# Mutating a nanobody against the chaperone SpaK

The target was SpaK, a chaperone of the type III secretion system, and the binder was a 122-residue nanobody. All structures and binding outcomes here were computed, not measured.

Target sequence: MQYIDIATLVKDALLSGGCAADMIGDLDSHSTIALDFNWSPTIYVGRRDDDIWLWSRLCEYHENSVDLHAASLLKEMMKKLSWVRNDHLCFNEDQGYLELRGLVALSALEDGEKFREALEGFLERADTFRALLK

Starting nanobody, numbered sequentially: QVQLVESGGGSVQPGGSLRLSCVVSGYLSRSVPMGWFRQVPGKGLEWVSGILQVFNRTYYADSVKGRFTISQDNAKNTVYLQMNSLKPEDTAMYYCAAQMGISVRISDYLYWGKGTQVTVSS

Folding the sequences together gives this model.
Amino acid sequence: MQYIDIATLVKDALLSGGCAADMIGDLDSHSTIALDFNWSPTIYVGRRDDDIWLWSRLCEYHENSVDLHAASLLKEMMKKLSWVRNDHLCFNEDQGYLELRGLVALSALEDGEKFREALEGFLERADTFRALLK
Amino acid sequence: QVQLVESGGGSVQPGGSLRLSCVVSGYLSRSVPMGWFRQVPGKGLEWVSGILQVFNRTYYADSVKGRFTISQDNAKNTVYLQMNSLKPEDTAMYYCAAQMGISVRISDYLYWGKGTQVTVSS
């Protein structure tokens, strides 16, 4: 499917989770969407060609902290996730931040409830990694 | 027309428990992101806990982790804060808050209740 509208996909996911339509602000399909909630990490949703990506900043990047927790981080990254293409999230370092990134599986893009489950899973993983990096 | 009504506050000895309730009425009922804040006299508002039911996530300030539990009953449009192992430093006015909306640029504005007093005295 060549033209997944990420604004519609995010809106449908939020509606599937029980959010009222009037709670959802204007979303732009042509830009990265930031899902900001007052007490969770920001989830970024972006489109590149036909691919949908999720990412979040976990913390400031500190090599000593990553080295200290390396075994735990690797074990958690090995967990297979059905909503991620090729099963696994990845780490990235960008602008001094450690990021969690994932390429969303096509099956998770089929409808709003499947995408909501992917967003829920992504938040759970982000929270787990943030706790490990404390 | 959104209204938040807190209840369940009171006085308790250290180590005691209280359960706060927040009933939500108006257009922002059901699945509205909810949280609890508290204010000690002479200090600013401190975030305590939040629930993001759309993604089945709960969050806690480090000062209350393991002692407080947030939950939500959608059928009653009510959010609870179970407070266990209370300490004198938990003494504060507790406010329920509902997030105004969900967007790429979430508003700073929260709907607030009038608060319920919690006093933990030794």

The site on SpaK spanned helices bearing Leu14, Met23 and the stretch from Arg116 to Asp127, a short strand, and a loop containing Asp36, Phe37, Asn38 and Trp39. Each variant was made from the best design so far and compared with it.

## Gly50Arg and Asn56Asp

With these CDR2 mutations, the nanobody was predicted to bind far more loosely, with no reliable pose. Gly50 had grazed SpaK's Trp39, and Asn56 had hydrogen-bonded to its Glu120. Arginine may have crowded the first spot, while aspartate would have put a negative charge beside another.

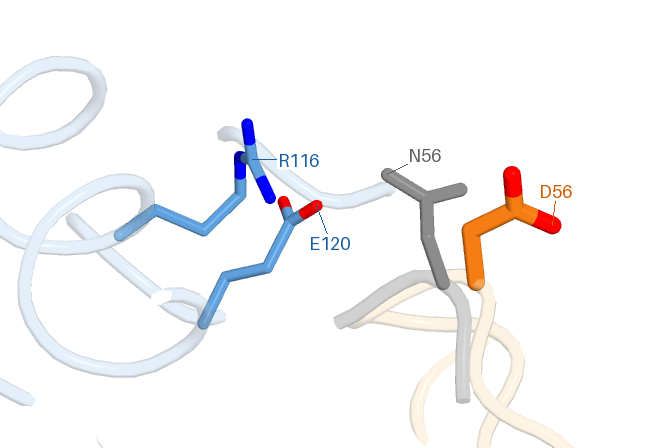
Asn56Asp laid onto the earlier pose near SpaK's Arg116 and Glu120, with the old side chain gray, the new one orange and target residues blue. Dashes in these pictures mark polar contacts in a single prediction; the discussion ignores those that don't recur across predictions.

## Ser31Gln and Ile106Ser

This pair boosted predicted binding and was carried forward. In CDR1, the longer Gln31 reached SpaK's Gly17 and Cys19 as well as Gly18. In CDR3, Ser106 nearly lost contact with the target's Asp36, perhaps usefully removing a greasy group from beside a charge.

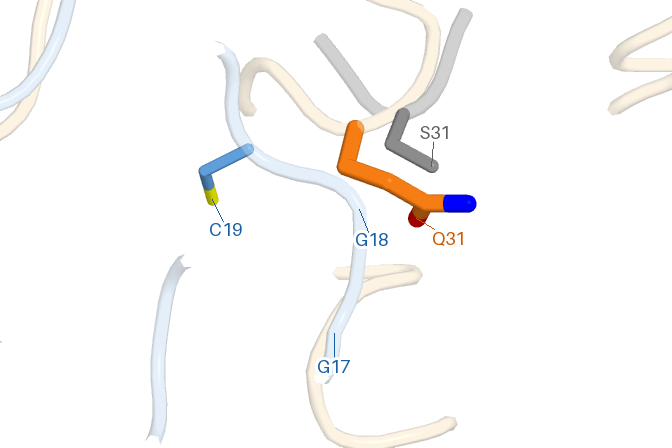
Ser31Gln with SpaK's Gly17, Gly18 and Cys19.

## Phe55Val and Ile102Thr

The modelled grip loosened sharply, and no dependable pose emerged. CDR2's Phe55 had nestled among SpaK's Leu14, Phe37, Arg116, Leu119, Glu120 and Leu123, while CDR3's Ile102 had lain against its Leu14, Met23 and Phe37. Shrinking both probably left this largely hydrophobic patch underfilled.

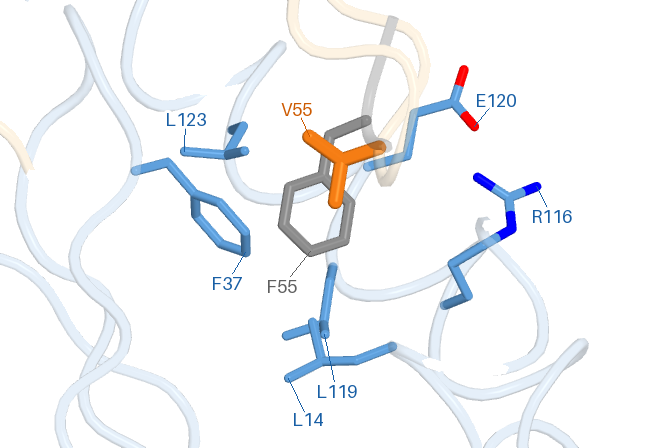
Phe55Val with SpaK's Leu14, Phe37, Arg116, Leu119, Glu120 and Leu123.

## Gln31Thr and Gly35Asp

This CDR1 variant was predicted to bind much more weakly. Thr31 kept only SpaK's Cys19. Asp35 hydrogen-bonded to the target's Asn38 and pressed against its Trp39, which lost contact with the nanobody's own Phe37. Burying a charge there may have cost more than the bond repaid.

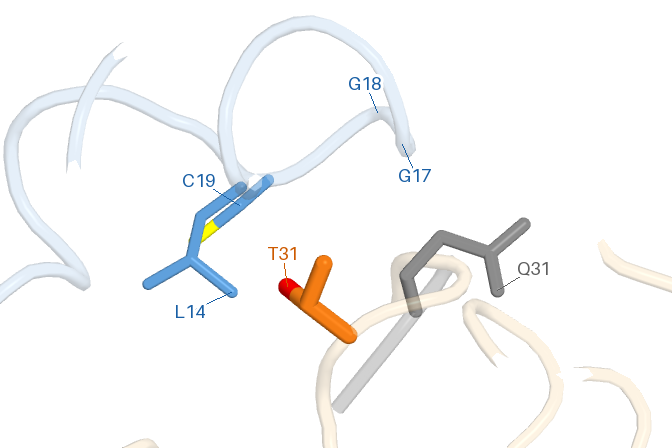
Gln31Thr with SpaK's Leu14, Gly17, Gly18 and Cys19.

## Val32Phe and Ser106Gly

These mutations left predicted binding about as it was and were not kept. CDR1's Val32 had rested on SpaK's Met23, whereas Phe32 found no lasting partner, and Ile102 lost its backbone bond to that methionine. Gly106, like serine, only brushed the target's Asp36. The contacts don't explain why the losses cost so little.

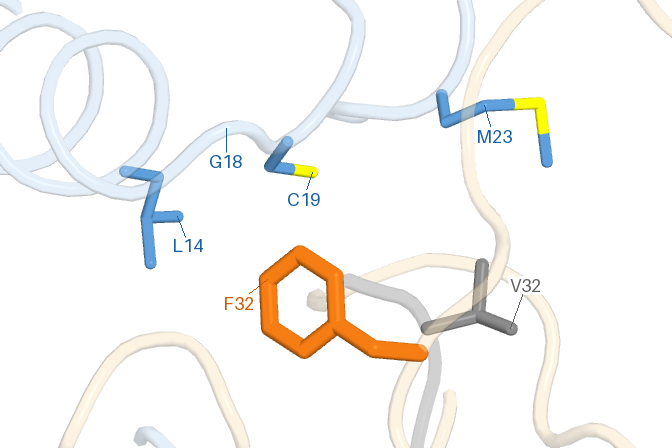
Val32Phe with SpaK's Leu14, Gly18, Cys19 and Met23.

## Gly50Ser and Val54Leu

The computed hold on SpaK weakened. In CDR2, Leu54 retained valine's backbone hydrogen bond to the target's Arg116 but gave up its Leu14 and Cys19, suggesting a poorer fit. Ser50 leaned on the target's Trp39, while the nanobody's Tyr59 lost contact with that ring.

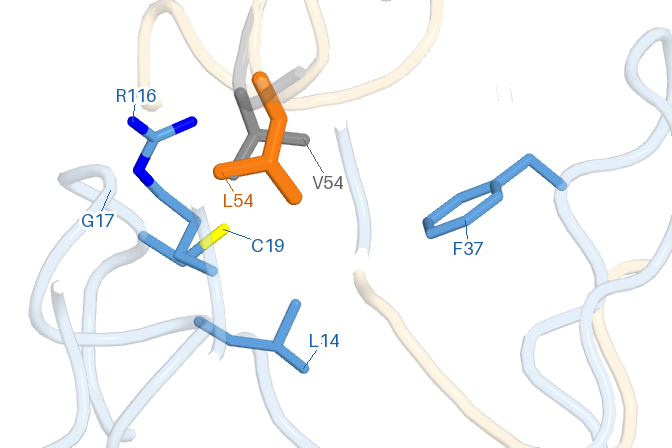
Val54Leu with SpaK's Leu14, Gly17, Cys19, Phe37 and Arg116.

## Ile51Val and Val104Tyr

This variant was expected to bind about as well as the best design so far, which stayed in place. CDR2's position 51 skimmed SpaK's Trp39 either way. In CDR3, Tyr104 traded valine's packing on the target's Leu27 and Ile33 for glancing contacts with Ala34 and Asp36, so that packing seemed dispensable.

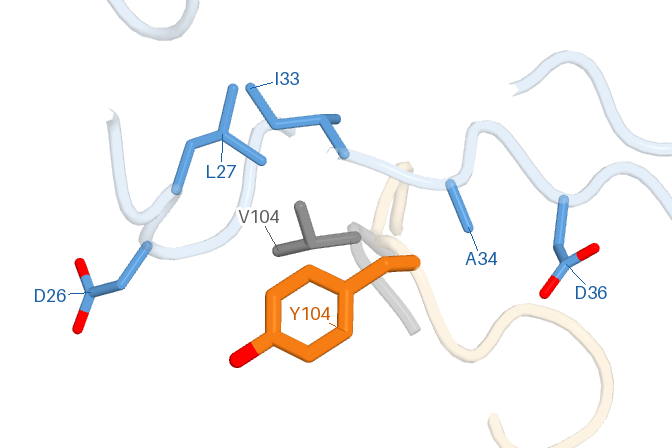
Val104Tyr with SpaK's Asp26, Leu27, Ile33, Ala34 and Asp36.

## Gln31Val and Phe55Trp

Together these greatly reduced predicted binding and left the pose uncertain. Valine shortened the side chain that had covered SpaK's Gly17 to Cys19. Tryptophan may have been too bulky for the pocket by the target's Leu119 and Leu123. With the earlier valine at 55, this hinted at a pocket sized for phenylalanine.

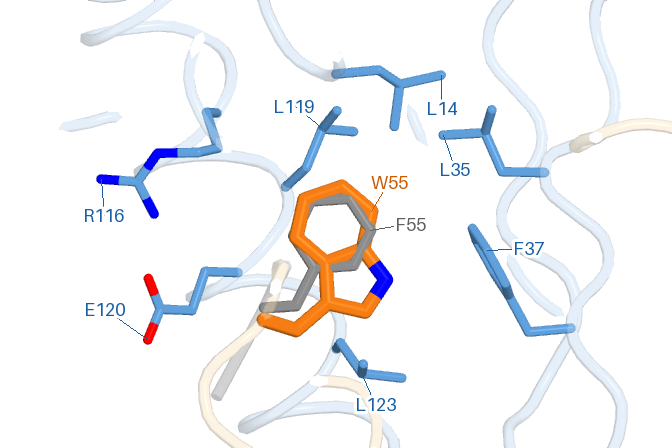
Phe55Trp with SpaK's Leu14, Leu35, Phe37, Arg116, Leu119, Glu120 and Leu123.

## Met34Phe and Ile102Ala

The predicted grip slackened. CDR1's position 34 remained at the fringe of SpaK's Trp39. Ala102 lost isoleucine's packing on the target's Leu14, Met23 and Phe37, along with the backbone bond to Met23. A methyl group was probably too small to cover that surface.

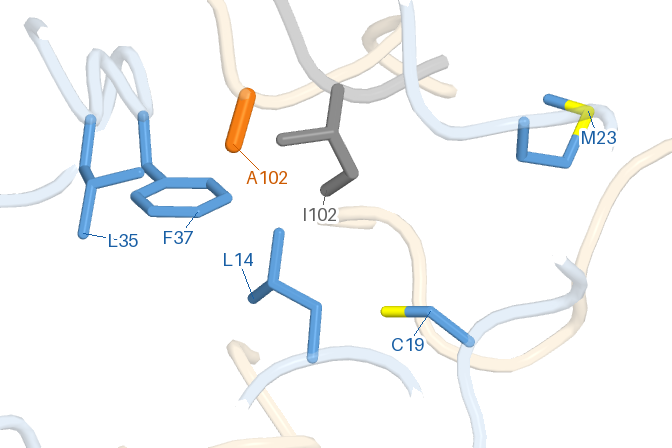
Ile102Ala with SpaK's Leu14, Cys19, Met23, Leu35 and Phe37.

## Gly50Phe and Val54Gln

Modelled binding was far looser, and no trustworthy pose was found. Glutamine brought a longer, polar side chain to where valine had met SpaK's Leu14, Gly17 and Cys19. Arginine, serine and phenylalanine at 50 had all accompanied losses, suggesting little room beside the target's Trp39, though none was tested alone.

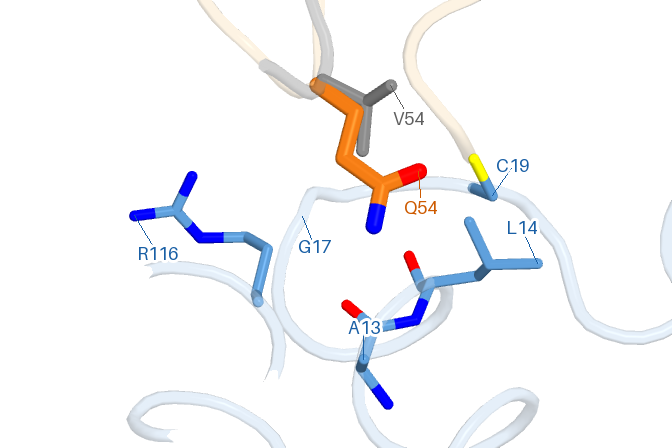
Val54Gln laid onto the earlier pose, with SpaK's Ala13, Leu14, Gly17, Cys19 and Arg116.

## Gln31Ser and Gly101Lys

These mutations strengthened predicted binding, and both were kept. The restored Ser31 hydrogen-bonded to the backbone of SpaK's Gly17 and touched Gly18. In CDR3, where glycine had hardly reached the target's Met23, Lys101 bonded to the backbone of Asp22, and its positive charge may have suited that acidic neighbor. The nanobody's Arg105 also settled against SpaK's Asp36.

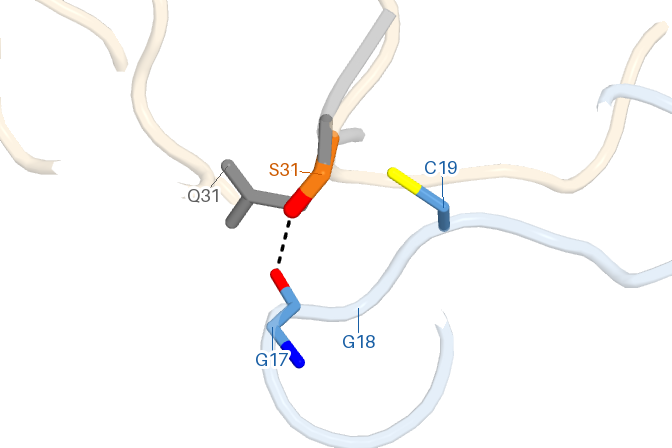
Gln31Ser with SpaK's Gly17, Gly18 and Cys19.

## Met34Ile and Ser103Phe

The computed grip tightened, making this the best design so far. CDR3's Ser103 had scarcely met SpaK's Ala34. Phe103 packed against its Leu14, Ile24, Leu27, Ala34 and Leu35 and formed a backbone hydrogen bond with Asp36. Filling this hydrophobic hollow was the likelier source of the gain, since Ile34, like methionine, only grazed the target's Trp39.

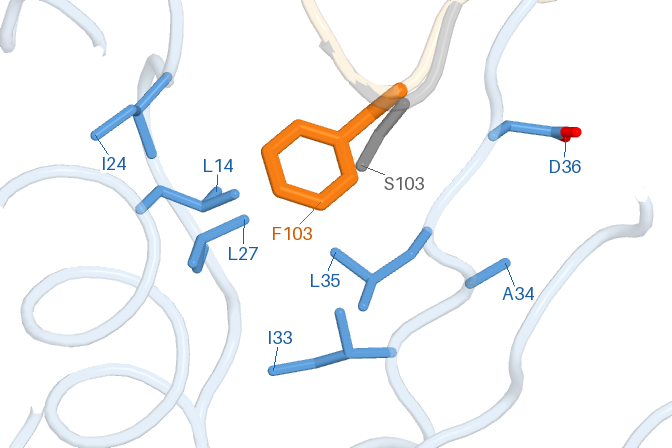
Ser103Phe with SpaK's Leu14, Ile24, Leu27, Ile33, Ala34, Leu35 and Asp36.

## Val32Thr and Ile34Met

This variant was predicted to bind more loosely. Thr32 still touched SpaK's Met23 and Met34 stayed peripheral, but other CDR1 contacts changed. The nanobody's Tyr27 let go of the target's Asp22 and Met23, and its Arg30 approached the like-charged Arg116. Either mutation may have unsettled the loop.

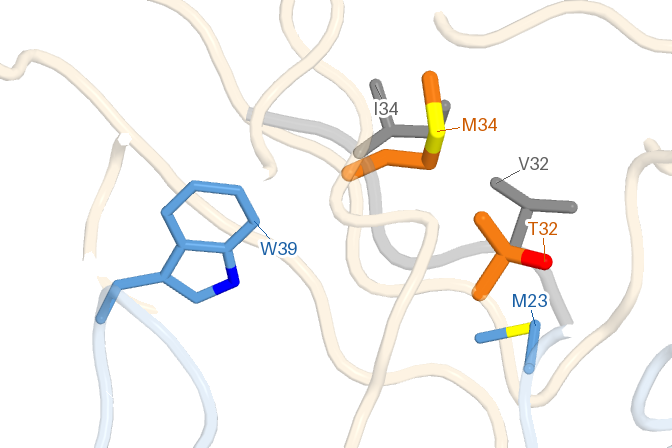
Val32Thr and Ile34Met with SpaK's Met23 and Trp39.

## Ile34Met and Gln99Glu

Here predicted binding fell steeply. CDR3's Gln99 had hydrogen-bonded to the backbone of SpaK's Asp36 and Asn38, whereas Glu99 kept only a separate bond to Asn38. Glutamate lacks the amide that donates to backbone carbonyls, and its charge may have repelled Asp36. The nanobody's Phe103 also lost its backbone bond, while Met34 again barely reached the target.

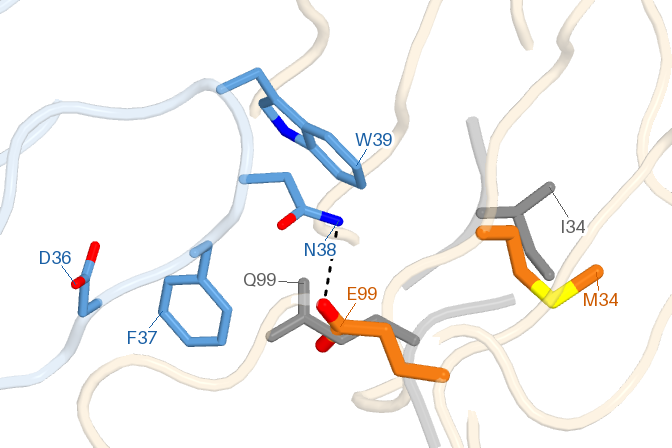
Gln99Glu and Ile34Met with SpaK's Asp36, Phe37, Asn38 and Trp39.

## Val32Thr and Gln99Glu

The modelled hold on SpaK was much weaker. Thr32 drifted to the edge of the target's Met23, and Glu99 again lacked glutamine's bonds to the target backbone. Both Glu99 variants suffered large predicted losses, while their partner mutations together had cost less, pointing to glutamate as the main problem.

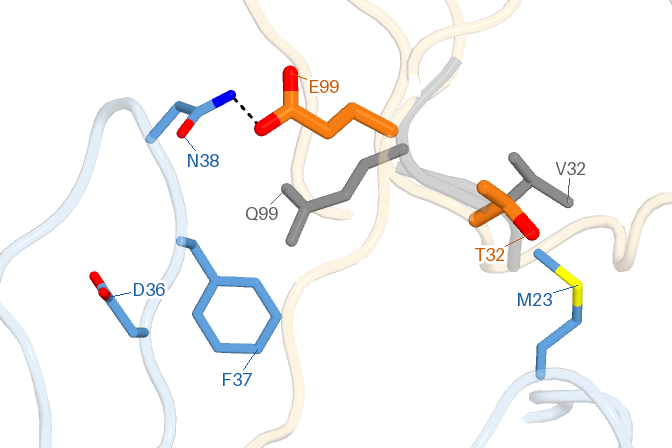
Gln99Glu and Val32Thr with SpaK's Met23, Asp36, Phe37 and Asn38.

## The resulting design

The best design overall carried Met34Ile, Gly101Lys, Ser103Phe and Ile106Ser. It was predicted to bind far better than the start, with a confidently modelled interface.

Final sequence: QVQLVESGGGSVQPGGSLRLSCVVSGYLSRSVPIGWFRQVPGKGLEWVSGILQVFNRTYYADSVKGRFTISQDNAKNTVYLQMNSLKPEDTAMYYCAAQMKIFVRSSDYLYWGKGTQVTVSS

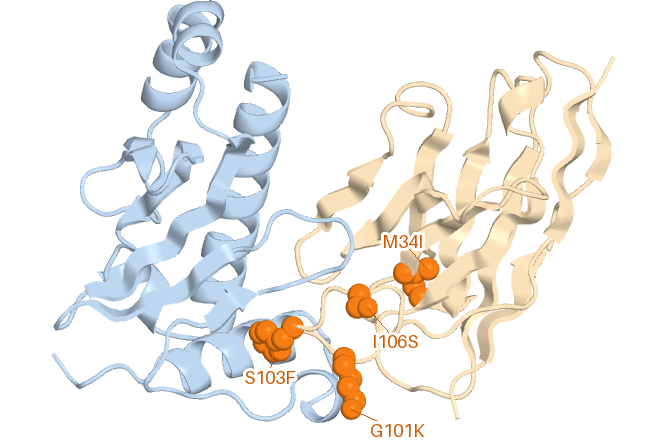
The final complex, with SpaK pale blue, the nanobody pale orange and side chains that differ from the start as orange spheres.

## What SpaK wants from a binder

Mutations came in pairs, so individual preferences remain inferences. The predictions favored a closely fitted hydrophobic core around SpaK's Leu14 and Phe37, supplied by the nanobody's Val54, Phe55, Ile102 and Phe103.

Around that core, they favored polar partners. The nanobody's Gln99 and Arg105 bonded along SpaK's loop from Asp36 onward, its Asn56 met Glu120, and its Arg57 and Tyr59 met Asp127. Small, polar serines suited binder positions 31 and 106. Lys101 arrived with a gain but held no steady contact in the final model, and position 104 appeared tolerant.

The predictions argued against resizing binder residues 54 and 55, shrinking 102, replacing the glycines at 35 and 50 beside SpaK's Trp39, or placing acidic side chains at 56 and 99, next to the target's own negative charges.